The starting design is an antibody Fv, a heavy and a light variable domain, modelled against a BolA family transcriptional regulator from Cellvibrionales (possibly a single domain of that protein).

Target sequence: MMIEDVVASALRTALPDAEITVSLEGSHCSVTVVCDSFSGMRPVARQQKVYAPLMELISSGQLHAVNIDARTP

Starting design: VH: QVQLVQSGAEVKKPGSSVKVSCKASGGSSSIIIISWVRQAPGQGLEWMGGIIIQYGTTNYAQKFQGRVTITADESTSTAYMELSSLRSEDTAVYYCARFDLITSAFEFWGQGTLVTVSS VL: DIVMTQSPDSLAVSLGERATINCKSSQSLSYEMYGRNALAWYQQKPGQPPKLLIYWASKRASGVPDRFSGSGSGTDFTLTISSLQAEDVAVYYCQQNYQLPLTFGQGTKVEIK

Here is the predicted structure of the unmutated complex.
Amino acid sequence: MMIEDVVASALRTALPDAEITVSLEGSHCSVTVVCDSFSGMRPVARQQKVYAPLMELISSGQLHAVNIDARTP
Amino acid sequence: QVQLVQSGAEVKKPGSSVKVSCKASGGSSSIIIISWVRQAPGQGLEWMGGIIIQYGTTNYAQKFQGRVTITADESTSTAYMELSSLRSEDTAVYYCARFDLITSAFEFWGQGTLVTVSS
Amino acid sequence: DIVMTQSPDSLAVSLGERATINCKSSQSLSYEMYGRNALAWYQQKPGQPPKLLIYWASKRASGVPDRFSGSGSGTDFTLTISSLQAEDVAVYYCQQNYQLPLTFGQGTKVEIK
């Protein structure tokens, strides 16, 4: 529960107009990000944009894995 | 290394408010998650709510919704808990505790702040 | 809310003997993919804040003696002190970190018989 709030907060700060859903299974997160600004971006670029705000959590070991579903509305 | 230092004991009258501070220092994480847990004399532990200092994100136990306000000052790494409309049953020791994401537990606790509500 | 129920409420154990404290949650605390349970145990001595003993139901926190162990999964959890020492006289709390609001058991007081 607490890590879900941290992940959601980090993503909302970086992507303030995105609709964000976070679910947690142990230390694995599934994240859905719906954002107009992903329009015209390749899937890898969308993935990197979602990963960037989470990189400190991942590198410190606080978050082991993130499954990302980054889409347009 | 990680330390949580709380403000001193308070004596309050019913109907007033109290604001307790919790300064976090040490540790390597840039994310500090603080919860407030109270303990009435001779009673158990009761989670009141918490905050992610860097983001200002708060969560409250329903029992305290509307009476408790948790805030933070990121520049000083300090969390605050304000409890309003105090009653005699709010007499308790108020702890801040830091939630650790790796252990998913409260590894570090403040020394506690006694708040006494009496007329 | 997840209700955490400990048994017994108090326990008297002779020095060097085994103390067993049970904790039951009103719903599963299991993260199924990895078999982890969001359950912690704390020790609290008079006039002191709680001290973390066990996290993820079975992992000892740093500096906690080997005589403390946690077990269980799902809804049923156990804290065991294999050989009670004088300094282990305290109140013990289980706590779920599975969902908000975070909730504690009512506590189990451990005394020397």

All structures and binding effects described here come from computation, not from measurement. Numbering runs sequentially along each chain rather than following an antibody scheme. Binder residues are labelled heavy or light, and all other residues belong to the target.

The heavy chain lies along the target's N-terminal helix. Heavy I31, I33, I52, F99 and L101 together cover M2, I3, D5 and V6, while heavy Y55 rests further along on S9, A10 and T13. Heavy T57 hydrogen bonds to S9, heavy N59 to D5 and heavy S30 to E56, and heavy L101 and I102 both reach Q62. The light chain meets the region from E25 to H28 through CDR-L1 residues 31 to 34, and light L100 lies against M1. Each variant is built on the best design so far, the incumbent, and compared with it.

Predicted binding deteriorates after heavy I33A. In the incumbent, this CDR-H1 isoleucine packs against M2 and V6, a nonpolar patch at the start of the target helix. The alanine variant yields no reliable pose, so its contacts cannot be read, but a lone methyl group probably leaves that patch poorly covered. Isoleucine stays.

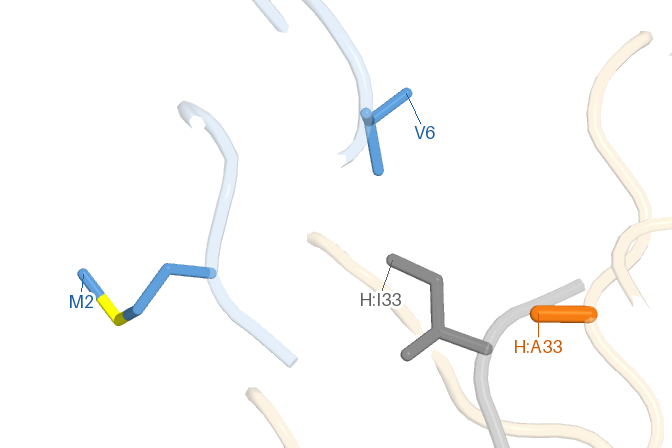
Heavy I33A beside target M2 and V6, with the old side chain in gray, the new one in orange and target residues in blue. These views use one predicted model apiece and draw its polar contacts as dashes; a bond that most other predictions lack is treated as absent in the text.

Checked in silico, heavy I52L/Y55F looks like a major downgrade. Both positions lie in CDR-H2 and face the helix, heavy I52 at D5 and V6 and heavy Y55 at S9, A10 and T13. One mutation moves a side-chain branch point and the other removes a hydroxyl. Conservative as they seem, together they leave the complex without a dependable pose, and this variant alone cannot apportion the blame. Neither is kept.

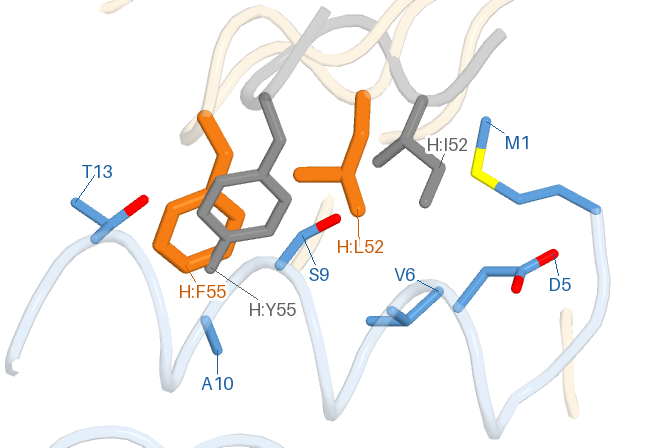
Heavy I52L/Y55F with target D5, V6, S9, A10 and T13.

For heavy L101T, the computed verdict is detrimental. This CDR-H3 leucine bridges M2, I3 and V6 at the target's N-terminal end and Q62 in a separate loop. Threonine is shorter and partly polar, and presumably cannot span the same largely hydrophobic surface, although the variant's pose is too uncertain to confirm this. Leucine is retained.

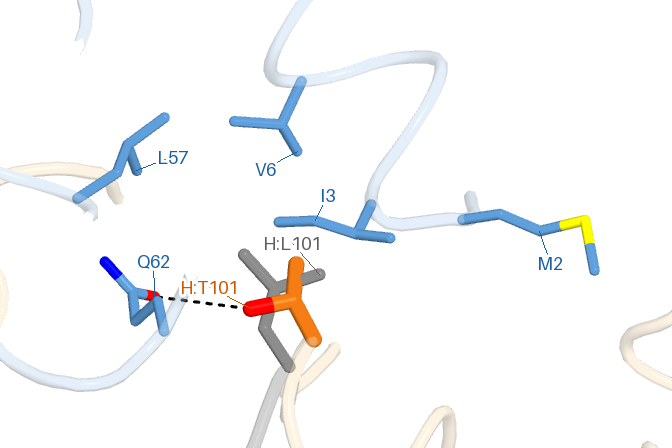
Heavy L101T with target M2, I3, V6 and Q62.

Modelling suggests that the binder retains its affinity upon heavy Y55F alone. Phenylalanine covers S9, A10 and T13 just as tyrosine does, so the ring appears to matter more than the hydroxyl. By inference, the earlier double mutant suffers from heavy I52L, either by itself or in combination with the phenylalanine. With nothing gained, the incumbent keeps its tyrosine.

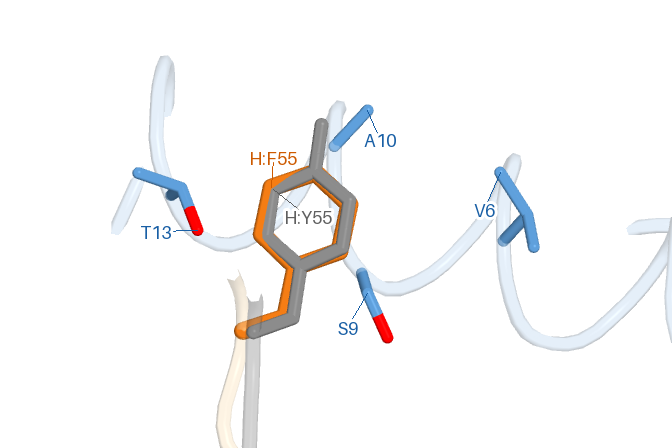
Heavy Y55F with target V6, S9, A10 and T13.

Predicted binding improves greatly after light M33Y. The CDR-L1 methionine engages only E25, through packing and a hydrogen bond from its own backbone. Tyrosine instead packs among L24, S27, H28, C29 and H64, pairs backbone to backbone with G26, and hydrogen bonds with both the side chain and the backbone of H64. Nearby, light E32 takes over from light Y31 against G26, and light L100 loses its packing on M1.

A broad ring with a polar tip seems well suited to this site, where it can tie the strand and loop around G26 to the separate loop bearing H64. This variant becomes the incumbent.

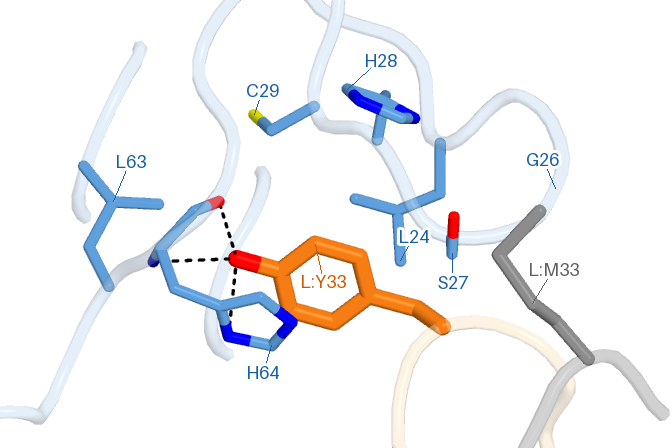
Light M33Y, with the old binder laid onto the new pose, among target L24, G26, S27, H28, C29 and H64.

In silico, heavy I33F/L102M, where the second mutation is in the light chain, looks like a severe downgrade. In the incumbent, heavy I33 packs against M2, and light L102 in CDR-L3 only grazes the same residue. No trustworthy pose emerges for the variant. The bulky phenylalanine may crowd M2, which together with the alanine result would suggest a preference for medium size at heavy position 33, but a contribution from light L102M cannot be excluded. Both mutations are discarded.

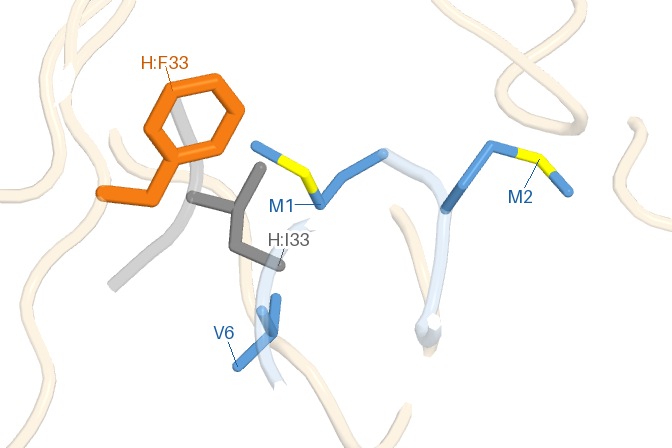
Heavy I33F with target M1, M2 and V6.

The computed verdict on light Y33H is strongly detrimental. Histidine gives up the tyrosine's whole network, from L24 to H64, and instead packs against and hydrogen bonds to E25, the residue that the original methionine used. Light Y31 shifts from L24 to E25 and G26, light E32 leaves G26, and heavy I31 gains packing on V6. Aromatic character alone is evidently insufficient, perhaps because the smaller, more polar ring neither fills the site nor reaches H64. Tyrosine stays.

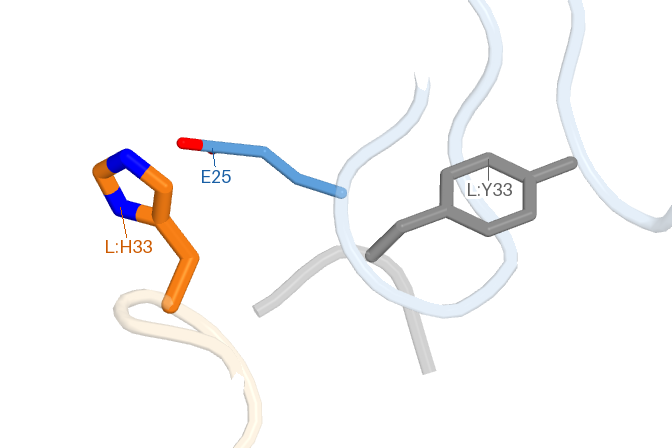
Light Y33H, with the old binder laid onto the new pose, beside target E25.

Upon heavy I31V with light Y33G, the modelled binder loses affinity. The valine packs on V6, which the CDR-H1 isoleucine only brushes, but the glycine makes no persistent contact with the target. Although light Y34 picks up S27, contacts lapse between heavy S30 and E56, heavy Y55 and T13, and light E32 and G26. Removal of the tyrosine is the likely cause, though the mutations are not separated, and the contacts do not explain why this pair costs less than histidine does. The incumbent is unchanged.

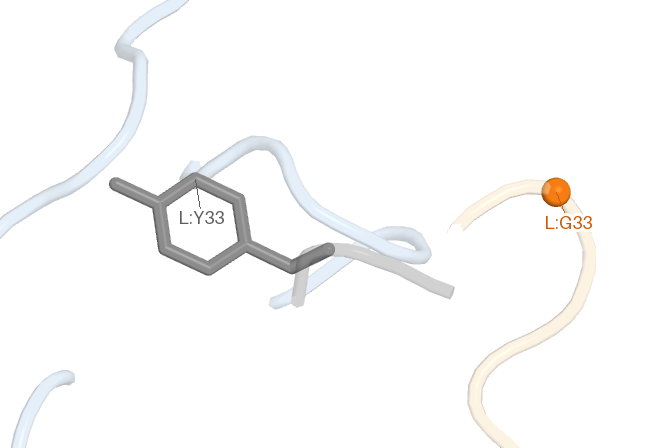
Light Y33G, with the old binder laid onto the new pose and no target residue close enough to be drawn.

Predicted binding deteriorates after light E32L/Y33F. Leucine packs on G26 as the glutamate does, and phenylalanine preserves both the ring's packing and the backbone pairing with G26. What disappears is the hydrogen bonding to H64. This points to a role for the tyrosine hydroxyl, in contrast to heavy position 55, although the loss of charge at light position 32 could also contribute. Neither mutation is adopted.

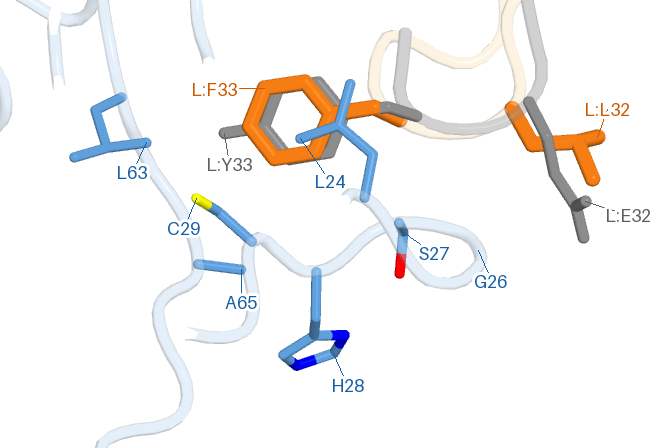
Light E32L/Y33F with target L24, G26, S27, H28 and C29.

Tested in silico, heavy L101N with light E32N looks like a large downgrade. The incumbent's contacts at these positions, heavy L101 with M2, I3, V6 and Q62 and light E32 with G26, cannot be followed into the variant, whose pose is uncertain. An amide would be a poor match for the hydrophobic surface under heavy L101, in line with the threonine result, but the share due to light E32N is unknown. The pair is dropped.

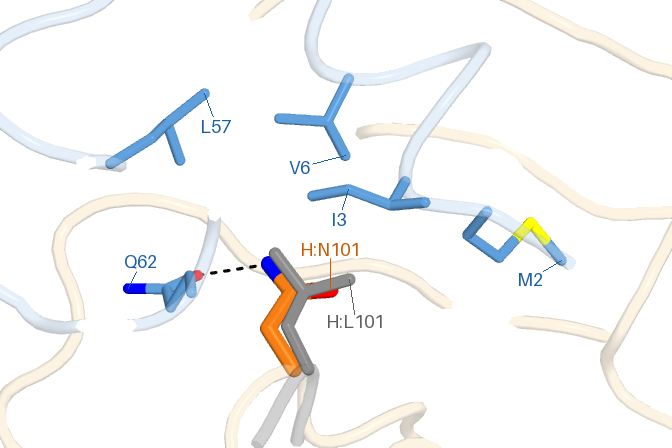
Heavy L101N with target M2, I3, V6 and Q62.

For heavy N59M, the predicted effect is strongly detrimental. The CDR-H2 asparagine hydrogen bonds to D5, whereas methionine packs against M2 and D5. The added packing evidently does not pay, plausibly because it sets a long nonpolar side chain against a carboxylate that prefers water or a polar partner. Asparagine remains.

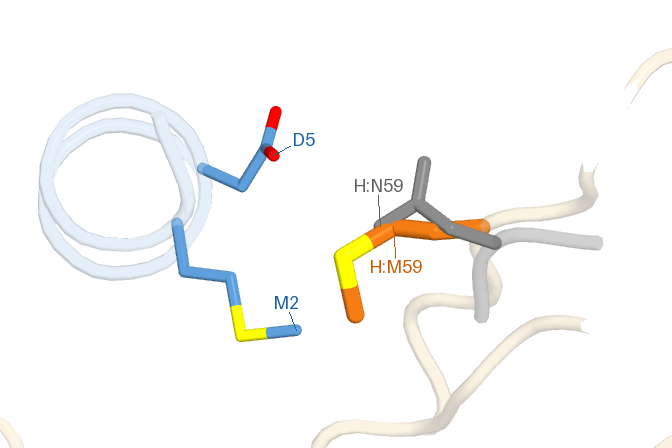
Heavy N59M with target M2 and D5.

Modelling suggests that the binder gains affinity upon light S30Y. Neither serine nor tyrosine at this CDR-L1 position makes lasting contact with the target, so the contacts do not explain the gain. An effect on the shape of the loop that carries light Y33 is conceivable but untested. The variant becomes the incumbent.

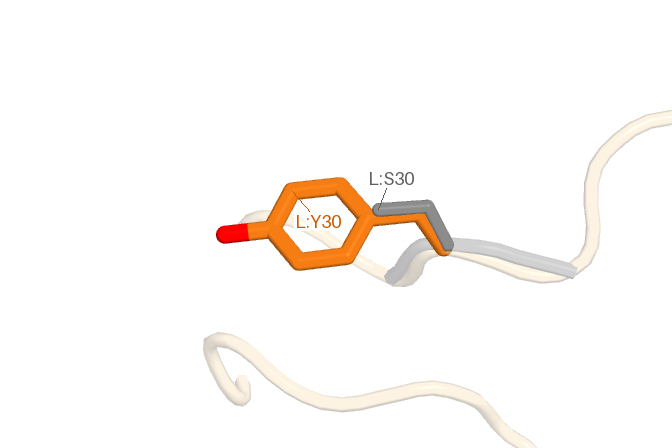
Light S30Y, with no target residue close enough to be drawn.

Computed binding deteriorates after light Y34S. By this stage the CDR-L1 tyrosine only skims I3; serine makes no stable contact, while heavy I33 gains packing on V6. So small a change at the interface hardly accounts for the loss, and the ring may instead serve to support its own loop. Tyrosine is kept.

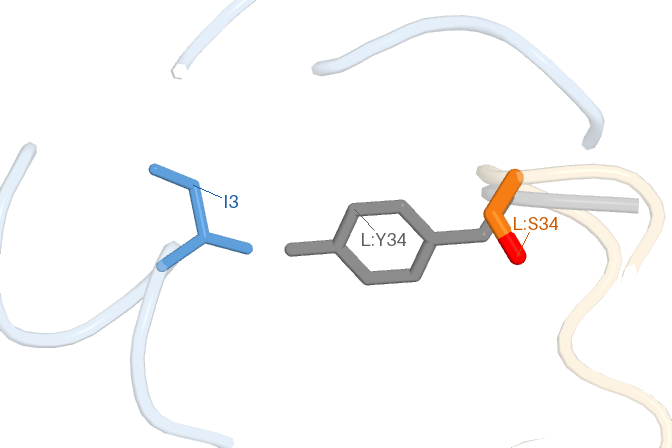
Light Y34S beside target I3.

Checked in silico, light Y98P looks like a wash. This CDR-L3 position is peripheral, with tyrosine grazing M1 and proline grazing M2. Elsewhere, light Y33 gains packing on I3 and heavy L101 loses it on M2, changes that may offset each other. The proline is tolerated but not carried forward.

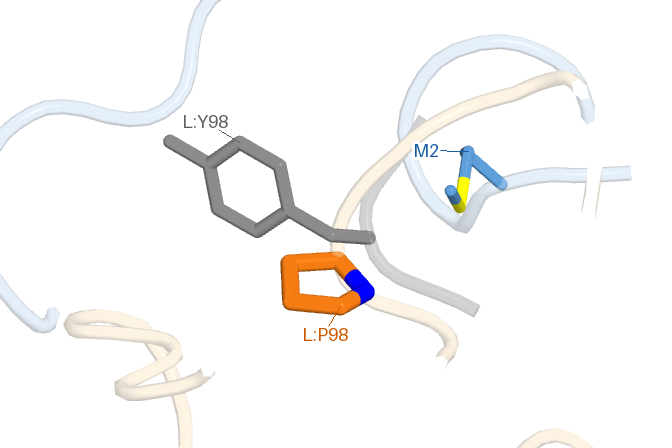
Light Y98P beside target M2.

The computed verdict on heavy F99H is inconsequential. The CDR-H3 phenylalanine packs on M2, while histidine makes only glancing contact with M1. Heavy I33, I52 and N59 all gain packing on M1, as heavy I33 and L101 release M2 and heavy I52 releases D5. The target's N-terminus appears able to settle in more than one way, with one methionine compensating for the other. The incumbent keeps phenylalanine.

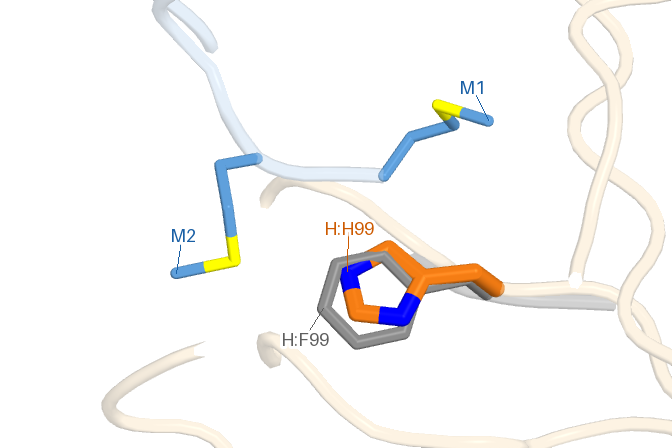
Heavy F99H with target M1 and M2.

Upon light Y31K/L100E, the binder is predicted to gain affinity. In the incumbent, light Y31 hydrogen bonds to the backbone of M1 and packs on L24, and light L100 again lies against M1. In the variant, the lysine only brushes M2 and L24, and the CDR-L3 glutamate takes over hydrogen bonding to the M1 backbone. Heavy I33, I52 and T57 gain packing on M1, while heavy I33 leaves M2 and heavy N59 loses its hydrogen bond to D5.

A carboxylate is a natural partner for the start of a chain, and better seating of M1 may outweigh the glutamate's unfavorable proximity to the like-charged D5. Neither mutation is tested alone, so the credit goes to the pair, which enters the incumbent. The result also suggests that the earlier cost of heavy N59M involves more than a lost hydrogen bond.

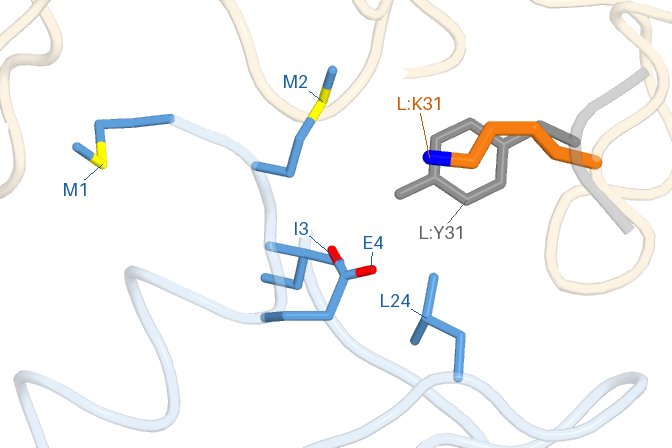
Light Y31K with target M1, M2, I3, E4 and L24.

Predicted binding deteriorates after heavy L101R. Arginine still packs on M2, I3 and Q62, presumably through its aliphatic stem, but no longer reaches V6, and heavy I52 loses its packing on D5. The new charge finds no salt bridge. As with threonine and asparagine, a more polar side chain appears to serve this site less well than leucine, which is retained.

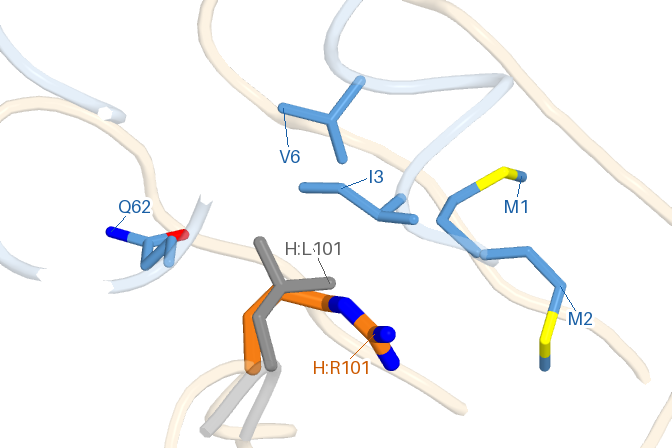
Heavy L101R with target M1, M2, I3, V6 and Q62.

The best design overall carries light S30Y/Y31K/M33Y/L100E and an unchanged heavy chain. It is predicted to bind far better than the starting design, and its interface is modelled with confidence.

Final design: VH: QVQLVQSGAEVKKPGSSVKVSCKASGGSSSIIIISWVRQAPGQGLEWMGGIIIQYGTTNYAQKFQGRVTITADESTSTAYMELSSLRSEDTAVYYCARFDLITSAFEFWGQGTLVTVSS VL: DIVMTQSPDSLAVSLGERATINCKSSQSLYKEYYGRNALAWYQQKPGQPPKLLIYWASKRASGVPDRFSGSGSGTDFTLTISSLQAEDVAVYYCQQNYQEPLTFGQGTKVEIK

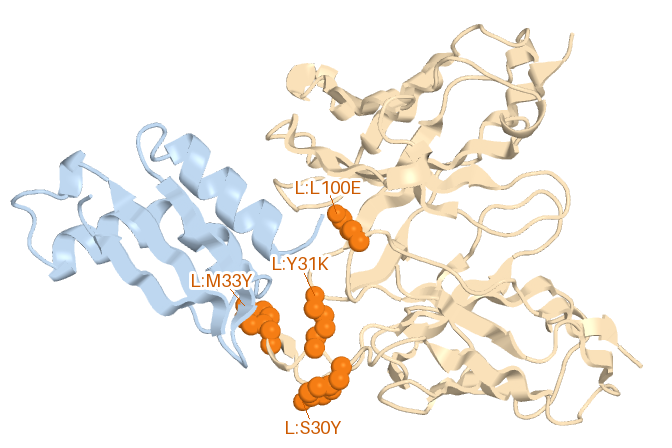
The whole final complex, with the target in pale blue, the binder in pale orange and side chains that differ from the start as orange spheres.

The predictions favor a binder that holds two neighboring surfaces of this target. At the site formed by L24, G26 to C29 and H64, they favor tyrosine at light position 33, with a ring to pack and a hydroxyl to hydrogen bond; designs with methionine, histidine, glycine or phenylalanine there all fare worse. Along the N-terminal helix they favor medium-sized aliphatic side chains: isoleucine at heavy 33 and 52 around M1, D5 and V6, and leucine at heavy 101 across M2, I3, V6 and Q62. Heavy 55 covers S9, A10 and T13 with an aromatic ring whose hydroxyl is optional, and heavy S30 and T57 supply hydrogen bonds to E56 and S9.

Around this core, the predictions favor light K31 and E100 as a pair, with the glutamate meeting the M1 backbone, and tyrosines at light 30 and 34 for reasons the contacts leave open. Light 98 accepts proline and heavy 99 accepts histidine. The changes to avoid are a polar or charged residue at heavy 101, methionine beside D5 at heavy 59, alanine at heavy 33 and, less certainly, phenylalanine at heavy 33 or leucine at heavy 52.